The target was a helicase-associated domain-containing protein from Nakamurella alba, possibly just one domain of it: MVKGEQTLDGDDARWSLHLEAVAEHVARTGRLPSMAKGVDPQERSLGYWINNQRRAHSIGLLHPHRVRRLNAAVPIWYDRFMHRGPRARG

The starting design was a 64-residue minibinder: SREEDIRQLENFLRTTRRLIRILGRQIRDNPGMSREEIRARVERFIRVEAAAFRRIVEDILAGQ

Folding the sequences together gives this model.
């Protein structure tokens, strides 16, 4: 298979590295990585990544295997009430 | 900063494009999918993504 288009297995390898980094961040801080202005660029990148997983899940496009891995490694990953403030809505 | 706001919007829209590609692939991989099911999936995508986009814009305007 040509690597130009990601297969499930290849995409899973890169995806798994992001999952591990997010899990490590949560273990250290007790919170999901933030994408807010002014945070460390590496943390902000992880914040974008986890937010993208949440978006995909909300529209039914996140593969069930990945939902299971997120639930296991980062149990707080999908909580619509977490740190949204008064203007958070979906 | 405005630059950070632009990056946030760019990341959001880039991810929207990827999700459109995934949706399109699901439709292509299931040629028996009815027109009604295709419409339902597209309409859900539009509804959920519009709400997510509004939230990002509201956060930017609130200085978040």
């Amino acid at each position: 298979m040509v690597k130009g288009e990601q297969t499930l297995d290849g995409d899973d390898a890169r995806w798994s590295l992001h999952l591990e980094a997010v899990a490590e961040h949560v273990a250290r801080t007790g919170r999901l990585p933030s994408m807010a202005k002014g945070v460390d660029p590496q943390e902000r990148s992880l914040g974008y990544w986890i937010n993208n997983q949440r978006r995909a899940h909300s529209i039914g496009l996140l593969h069930p295997h990945r939902v299971r891995r997120l639930n296991a490694a980062v149990p707080i990953w999908y909580d619509r009430f977490m740190h949204r403030g008064p203007r958070a809505r979906g | 900063s405005r630059e950070e706001d632009i990056r946030q919007l760019e990341n959001f829209l880039r991810t929207t494009r990827r999700l459109i590609r995934i949706l399109g692939r699901q439709i292509r991989d299931n040629p028996g999918m009815s027109r009604e099911e295709i419409r339902a999936r597209v309409e859900r995508f539009i509804r959920v993504e519009a709400a997510a986009f509004r939230r990002i814009v509201e956060d930017i305007l609130a200085g978040q």

All structures and binding outcomes described here came from calculations on modelled complexes, and none was measured.

The site ran along a helical stretch of the target. Lys37 and Arg44 made one end basic, Tyr48, Asn52 and Arg55 occupied the middle, and Ala56, Ile59 and Leu61 formed a hydrophobic patch at the other end. The binder's first helix lay along this surface, while its second reached target Arg55 and Ile59.

## Candidate 1: positions 11 and 58

The binder received threonine in place of Asn11, which lay against target Tyr48, and serine in place of Glu58, which had no steady partner on the target. Computed binding went down. The complex could not be modelled with confidence, leaving no new contacts to inspect. A β-branched threonine may have suited the first helix poorly, though the two mutations were not separated.

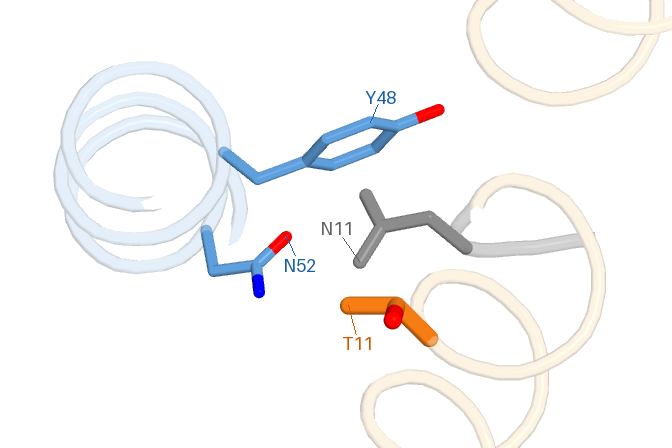
Threonine (orange) in place of Asn11 (gray), with target Tyr48 and Asn52 in blue. Dashes in these pictures mark polar contacts in a single prediction; the text goes by what most predictions agree on, which may be fewer bonds.

## Candidate 2: positions 11 and 15

Again from the starting design came glutamate in place of Asn11, beside target Tyr48, and alanine in place of Thr15, which hydrogen-bonded to target Asn52 and touched Arg55. The calculation disfavored the pair and gave no reliable placement. Alanine lacks threonine's hydroxyl, so losing the bond to Asn52 was one plausible cost.

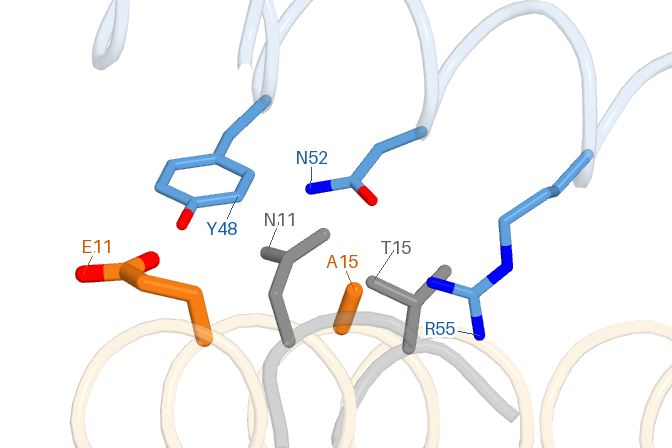
Glutamate in place of Asn11 and alanine in place of Thr15, near target Tyr48, Asn52 and Arg55.

## Candidate 3: positions 20 and 22

Farther along the first helix, alanine went in place of Ile20, which made no consistent target contact, and leucine in place of Ile22, which rested on target Leu61. This was expected to be a much stronger binder, and it became the running best.

The binder shifted, and Leu22 reached target Gln6 and Thr7 while keeping Leu61. Binder Thr15 met target Leu8, and binder Arg18 and Arg25 hydrogen-bonded to the target backbone at Leu8 and Glu5, respectively. Engaging this N-terminal segment probably helped, as might the greater helix propensity of both new residues, but neither mutation could be credited alone.

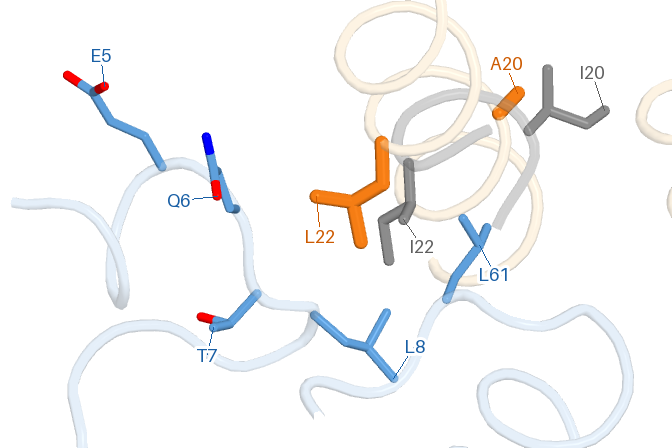
Alanine in place of Ile20 and leucine in place of Ile22, with target Glu5, Gln6, Thr7, Leu8 and Leu61.

## Candidate 4: positions 12 and 19

This candidate had leucine in place of Phe12 and lysine in place of Leu19. Phe12 had leaned on target Arg55 and bonded to it through the backbone, while Leu19 sat among target Leu8, Ala56, Ile59 and Leu61. The mutations were predicted to impair binding severely. No dependable complex emerged; a charge in the hydrophobic patch and the missing aromatic ring were both reasonable suspects.

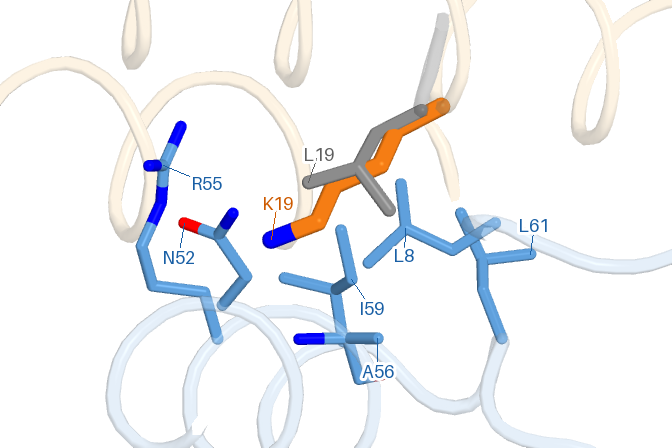
Lysine in place of Leu19, laid onto the earlier pose, with target Leu8, Ala56, Ile59 and Leu61.

## Candidate 5: positions 15 and 49

Two side chains were trimmed, with serine in place of Thr15 and aspartate in place of Glu49. Thr15 had touched target Leu8 and Arg55 and bonded to Asn52; Glu49, on the second helix, had formed a salt bridge with Arg55. Computed binding fell sharply, and the binder's position became uncertain. Although hydroxyl and charge were both retained, threonine's methyl group or glutamate's reach may have been needed.

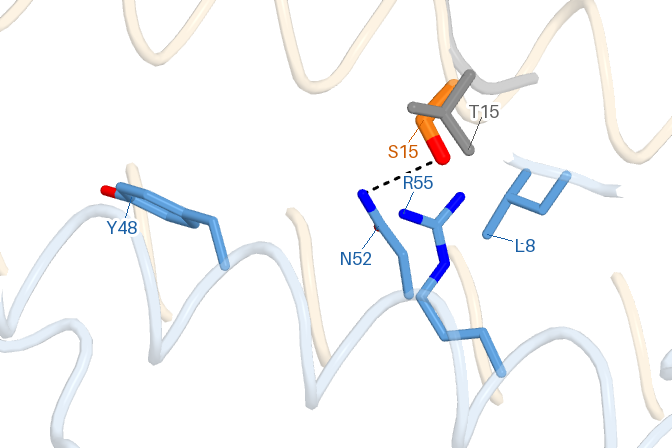
Serine in place of Thr15, beside target Leu8, Tyr48, Asn52 and Arg55.

## Candidate 6: position 45

The only mutation was tyrosine in place of Phe45, a second-helix residue lying against target Ile59. It was predicted to be advantageous and joined the running best. The ring still met Ile59, and binder Thr15 lost its contact with target Leu8. No hydrogen bond to the target appeared for the added hydroxyl, so the contacts did not explain the gain.

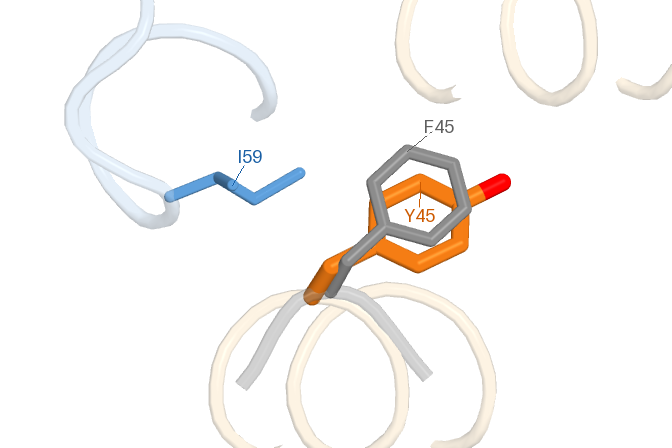
Tyrosine in place of Phe45, next to target Ile59.

## Candidate 7: positions 12 and 64

Methionine in place of Phe12, the ring against target Arg55, came with phenylalanine in place of Gln64, the terminal residue that grazed target Ala36 and Lys37. The result was expected to be a much weaker binder.

Met12 still touched Arg55 but lacked the backbone hydrogen bond, and Phe64 found no lasting partner. Binder Arg44 left target Ile59, although contacts appeared elsewhere, including a salt bridge from binder Asp5 to target Arg44. A flat ring may have supported Arg55 better than a flexible chain, but the terminal mutation could also have contributed.

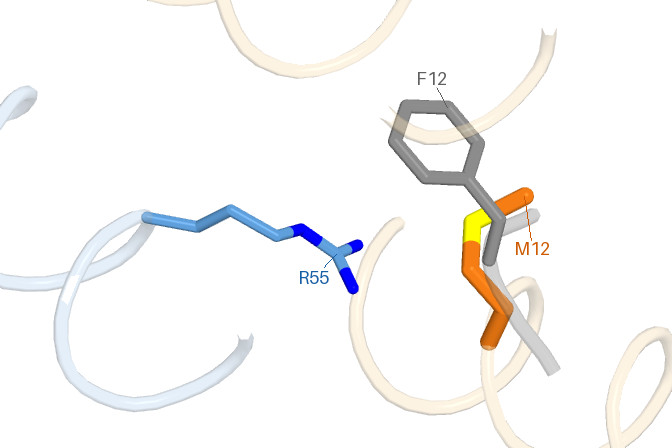
Methionine in place of Phe12, beside target Arg55.

## Candidate 8: positions 12 and 19 again

Leucine in place of Phe12 and lysine in place of Leu19 recurred, now in the binder carrying Tyr45. Phe12 had still been engaging target Arg55, and Leu19 target Leu8, Ala56 and Leu61. The calculation strongly disfavored the combination. Again it offered no trustworthy arrangement, and Tyr45 evidently did not offset the lost ring or the charge among nonpolar neighbours.

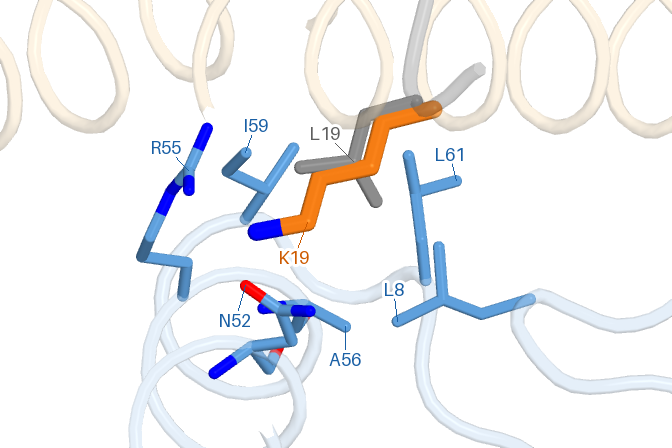
Lysine in place of Leu19, superimposed on the earlier pose, near target Leu8, Ala56, Ile59 and Leu61.

## Candidate 9: positions 7 and 19

The first helix took glutamate in place of Arg7, which had no stable target contact, and tyrosine in place of Leu19, which touched target Leu8, Ala56 and Leu61. Computed binding went up, and both mutations were carried forward.

Glu7 formed a salt bridge with target Arg44 and lay against Tyr48, hydrogen-bonding to it. Tyr19 covered target Arg55, Ala56, Ile59 and Leu61 and bonded to the backbone of Asn52. Nearby hydrogen bonds rearranged: binder Asn11 gained one to Asn52, Thr15 switched from Asn52 to Arg55, and Phe12 lost its own. An acid plausibly suited the basic end, and a ring with a polar tip the patch's edge, though their shares remained unknown.

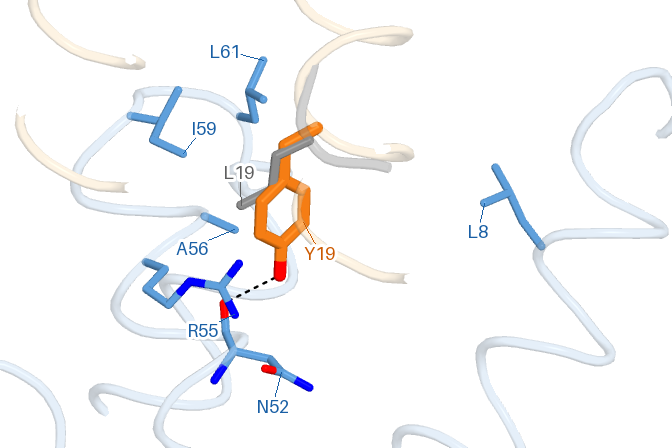
Tyrosine in place of Leu19, among target Leu8, Asn52, Arg55, Ala56, Ile59 and Leu61.

## Candidate 10: positions 23 and 59

Tyrosine went in place of Leu23, which only brushed target Leu61, and glutamine in place of Asp59, whose backbone bonded to target Lys37. Together they were predicted to be very damaging. Without a convincing model of the complex the cause stayed open, but tyrosine may have crowded the patch, or removing an acid may have reduced attraction to Lys37.

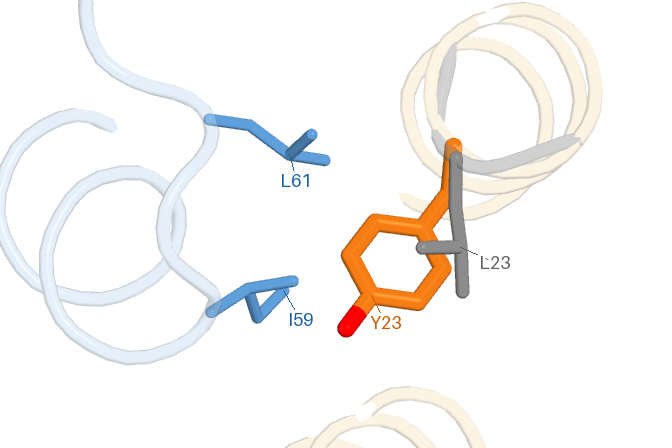
Tyrosine in place of Leu23, overlaid on the earlier pose, with target Ile59 and Leu61.

## Candidate 11: position 4

Here the binder had aspartate in place of Glu4, which had touched target Lys37, bonded to the backbone of Gly38 and formed a salt bridge with Arg44. Computed binding dropped steeply. Asp4 kept the salt bridge but lost Lys37 and Gly38, and binder Gln64 also let go of Lys37. Since the charge was unchanged, glutamate's extra methylene probably mattered by letting it span the target's helix and adjoining loop.

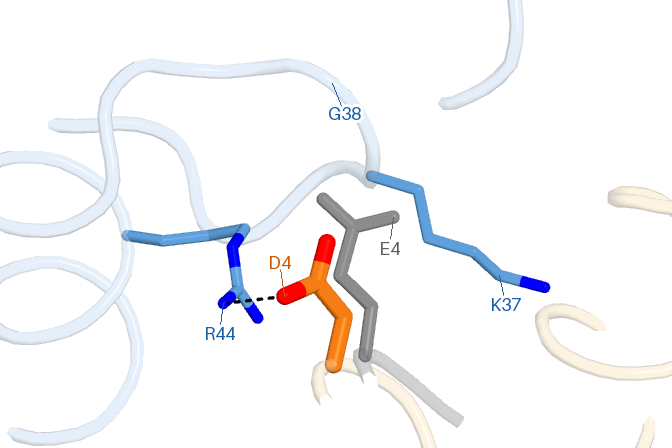
Aspartate in place of Glu4, with target Lys37, Gly38 and Arg44.

## Candidate 12: position 64

At the binder's C-terminus, tyrosine stood in place of Gln64, whose backbone had hydrogen-bonded to target Lys37. The mutation was predicted to be tolerated, with little change, and was not kept. Tyr64 made no persistent target contact, suggesting that the terminal bond was dispensable and that the preceding candidate had suffered mainly at position 4 itself.

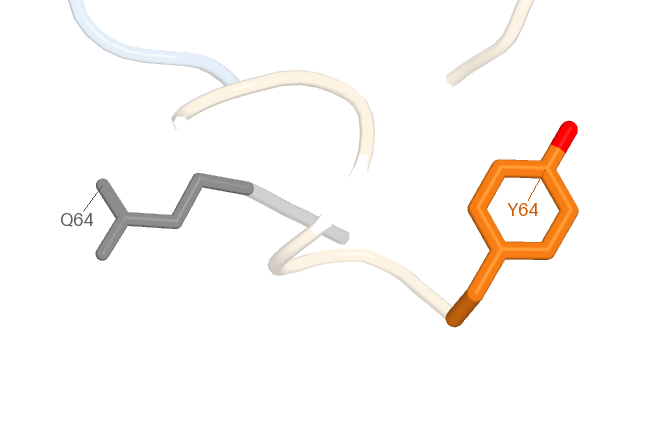
Tyrosine in place of Gln64, with the old binder laid onto the new pose and no target residue near enough to draw.

## Candidate 13: positions 12 and 52

Both mutations lay near target Arg55: proline in place of Phe12, which rested against it, and arginine in place of Ala52, which scarcely reached it. A far weaker binder was expected, and no clear binding mode was found. Proline probably distorted the first helix besides removing the ring, while the new arginine may have repelled Arg55.

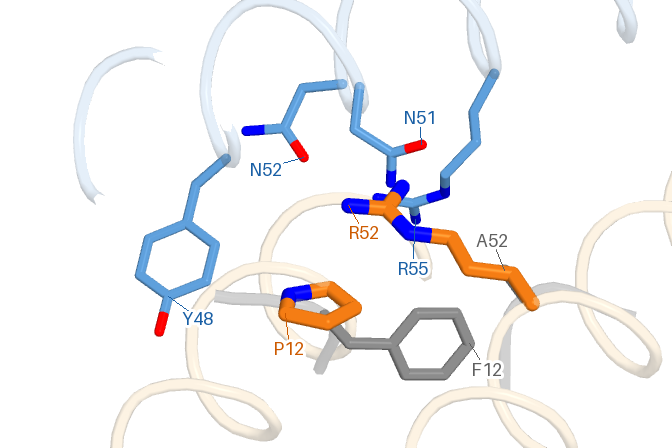
Proline in place of Phe12 and arginine in place of Ala52, laid onto the earlier pose, with target Tyr48, Asn51, Asn52 and Arg55.

## Candidate 14: position 26

Methionine went in place of Gln26, a first-helix residue that skimmed target Gly60 and Leu61. Computed binding stayed about level, and the running best was unchanged. Met26 touched the same residues just as lightly, while binder Arg44 moved its hydrogen bond from the backbone of target Ser58 to that of Ile59. The position seemed too peripheral for added hydrophobicity to count.

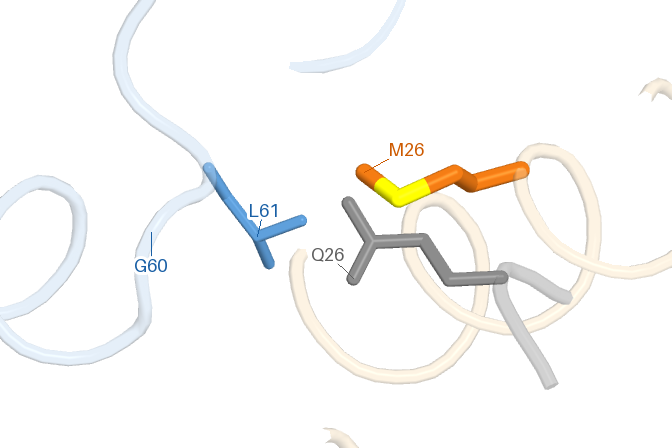
Methionine in place of Gln26, near target Gly60 and Leu61.

## Candidate 15: positions 17 and 19

Leucine in place of Arg17, which had no regular target partner, accompanied arginine in place of Tyr19, which covered the hydrophobic patch and bonded to target Asn52. The pair was predicted to impair binding greatly, and the binder could not be placed reliably. As with lysine earlier, a positive charge at position 19 probably fitted badly between nonpolar residues and target Arg55, though neither was tried alone.

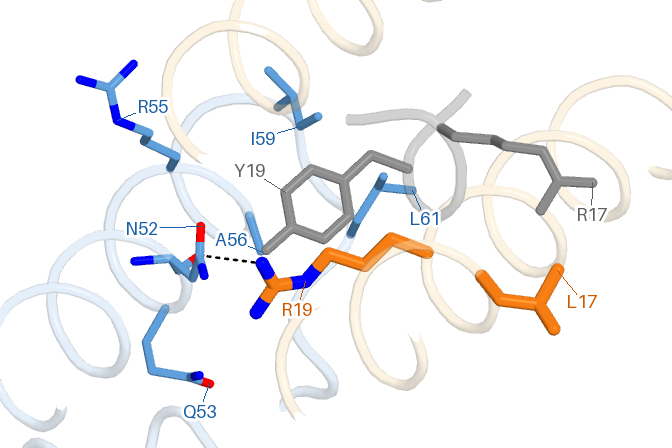
Leucine in place of Arg17 and arginine in place of Tyr19, with target Asn52, Arg55, Ala56, Ile59 and Leu61.

## Candidate 16: positions 7 and 45

Arginine returned in place of Glu7, the partner of target Arg44 and Tyr48, alongside methionine in place of Tyr45, which lay on target Ile59. This candidate was heavily disfavored by the calculation.

The binder shifted, with Met45 still on Ile59 but Arg7 holding no steady contact. Binder Glu4 lost its packing against target Lys37 and Arg44 and its bond to Gly38, while binder Thr16 gained a bond to target Arg55. Repulsion between Arg7 and target Arg44 may have loosened that end, although losing the ring at position 45 could also have mattered.

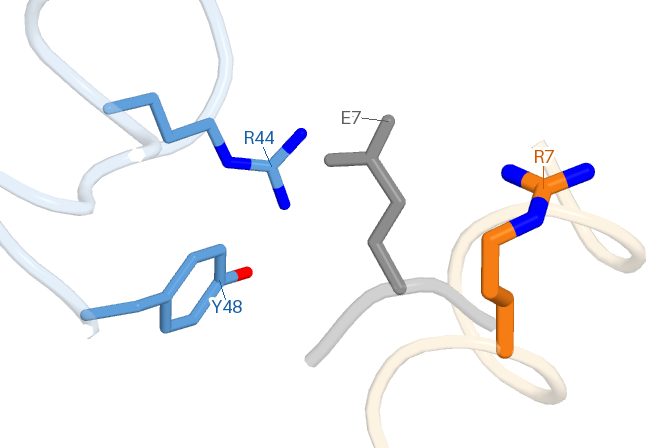
Arginine in place of Glu7, with target Arg44 and Tyr48.

## The best design and what the target favored

Candidate 9 was the best overall and was expected to be a much stronger binder than the starting design: SREEDIEQLENFLRTTRRYARLLGRQIRDNPGMSREEIRARVERYIRVEAAAFRRIVEDILAGQ

It carried Ala20 and Leu22 from candidate 3, Tyr45 from candidate 6, and its own Glu7 and Tyr19.

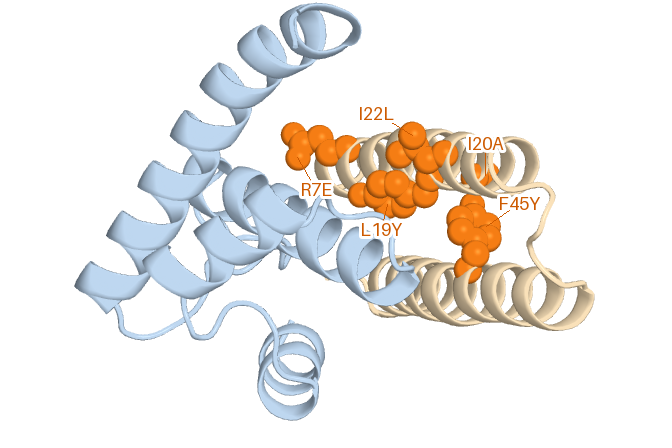
The final complex, with the target pale blue, the binder pale orange and side chains that differ from the start as orange spheres.

At the target's basic end, the predictions favored acids on the binder: glutamate at position 4, long enough to reach both Arg44 and the loop at Lys37 and Gly38, and probably another at position 7. Around target Tyr48, Asn52 and Arg55, they favored designs retaining binder Asn11, an aromatic Phe12, Thr15 and Glu49, although that evidence came from paired mutations. Over the hydrophobic patch, the favored binder presented tyrosines at positions 19 and 45 and leucine at 22, with only the gain from Tyr45 isolated.

Mutations at peripheral positions 26 and 64 offered little by themselves. The predictions argued against shortening the interface glutamates, putting proline in the first helix, or bringing positive charge to binder positions 7, 19 and 52, near the target's own arginines.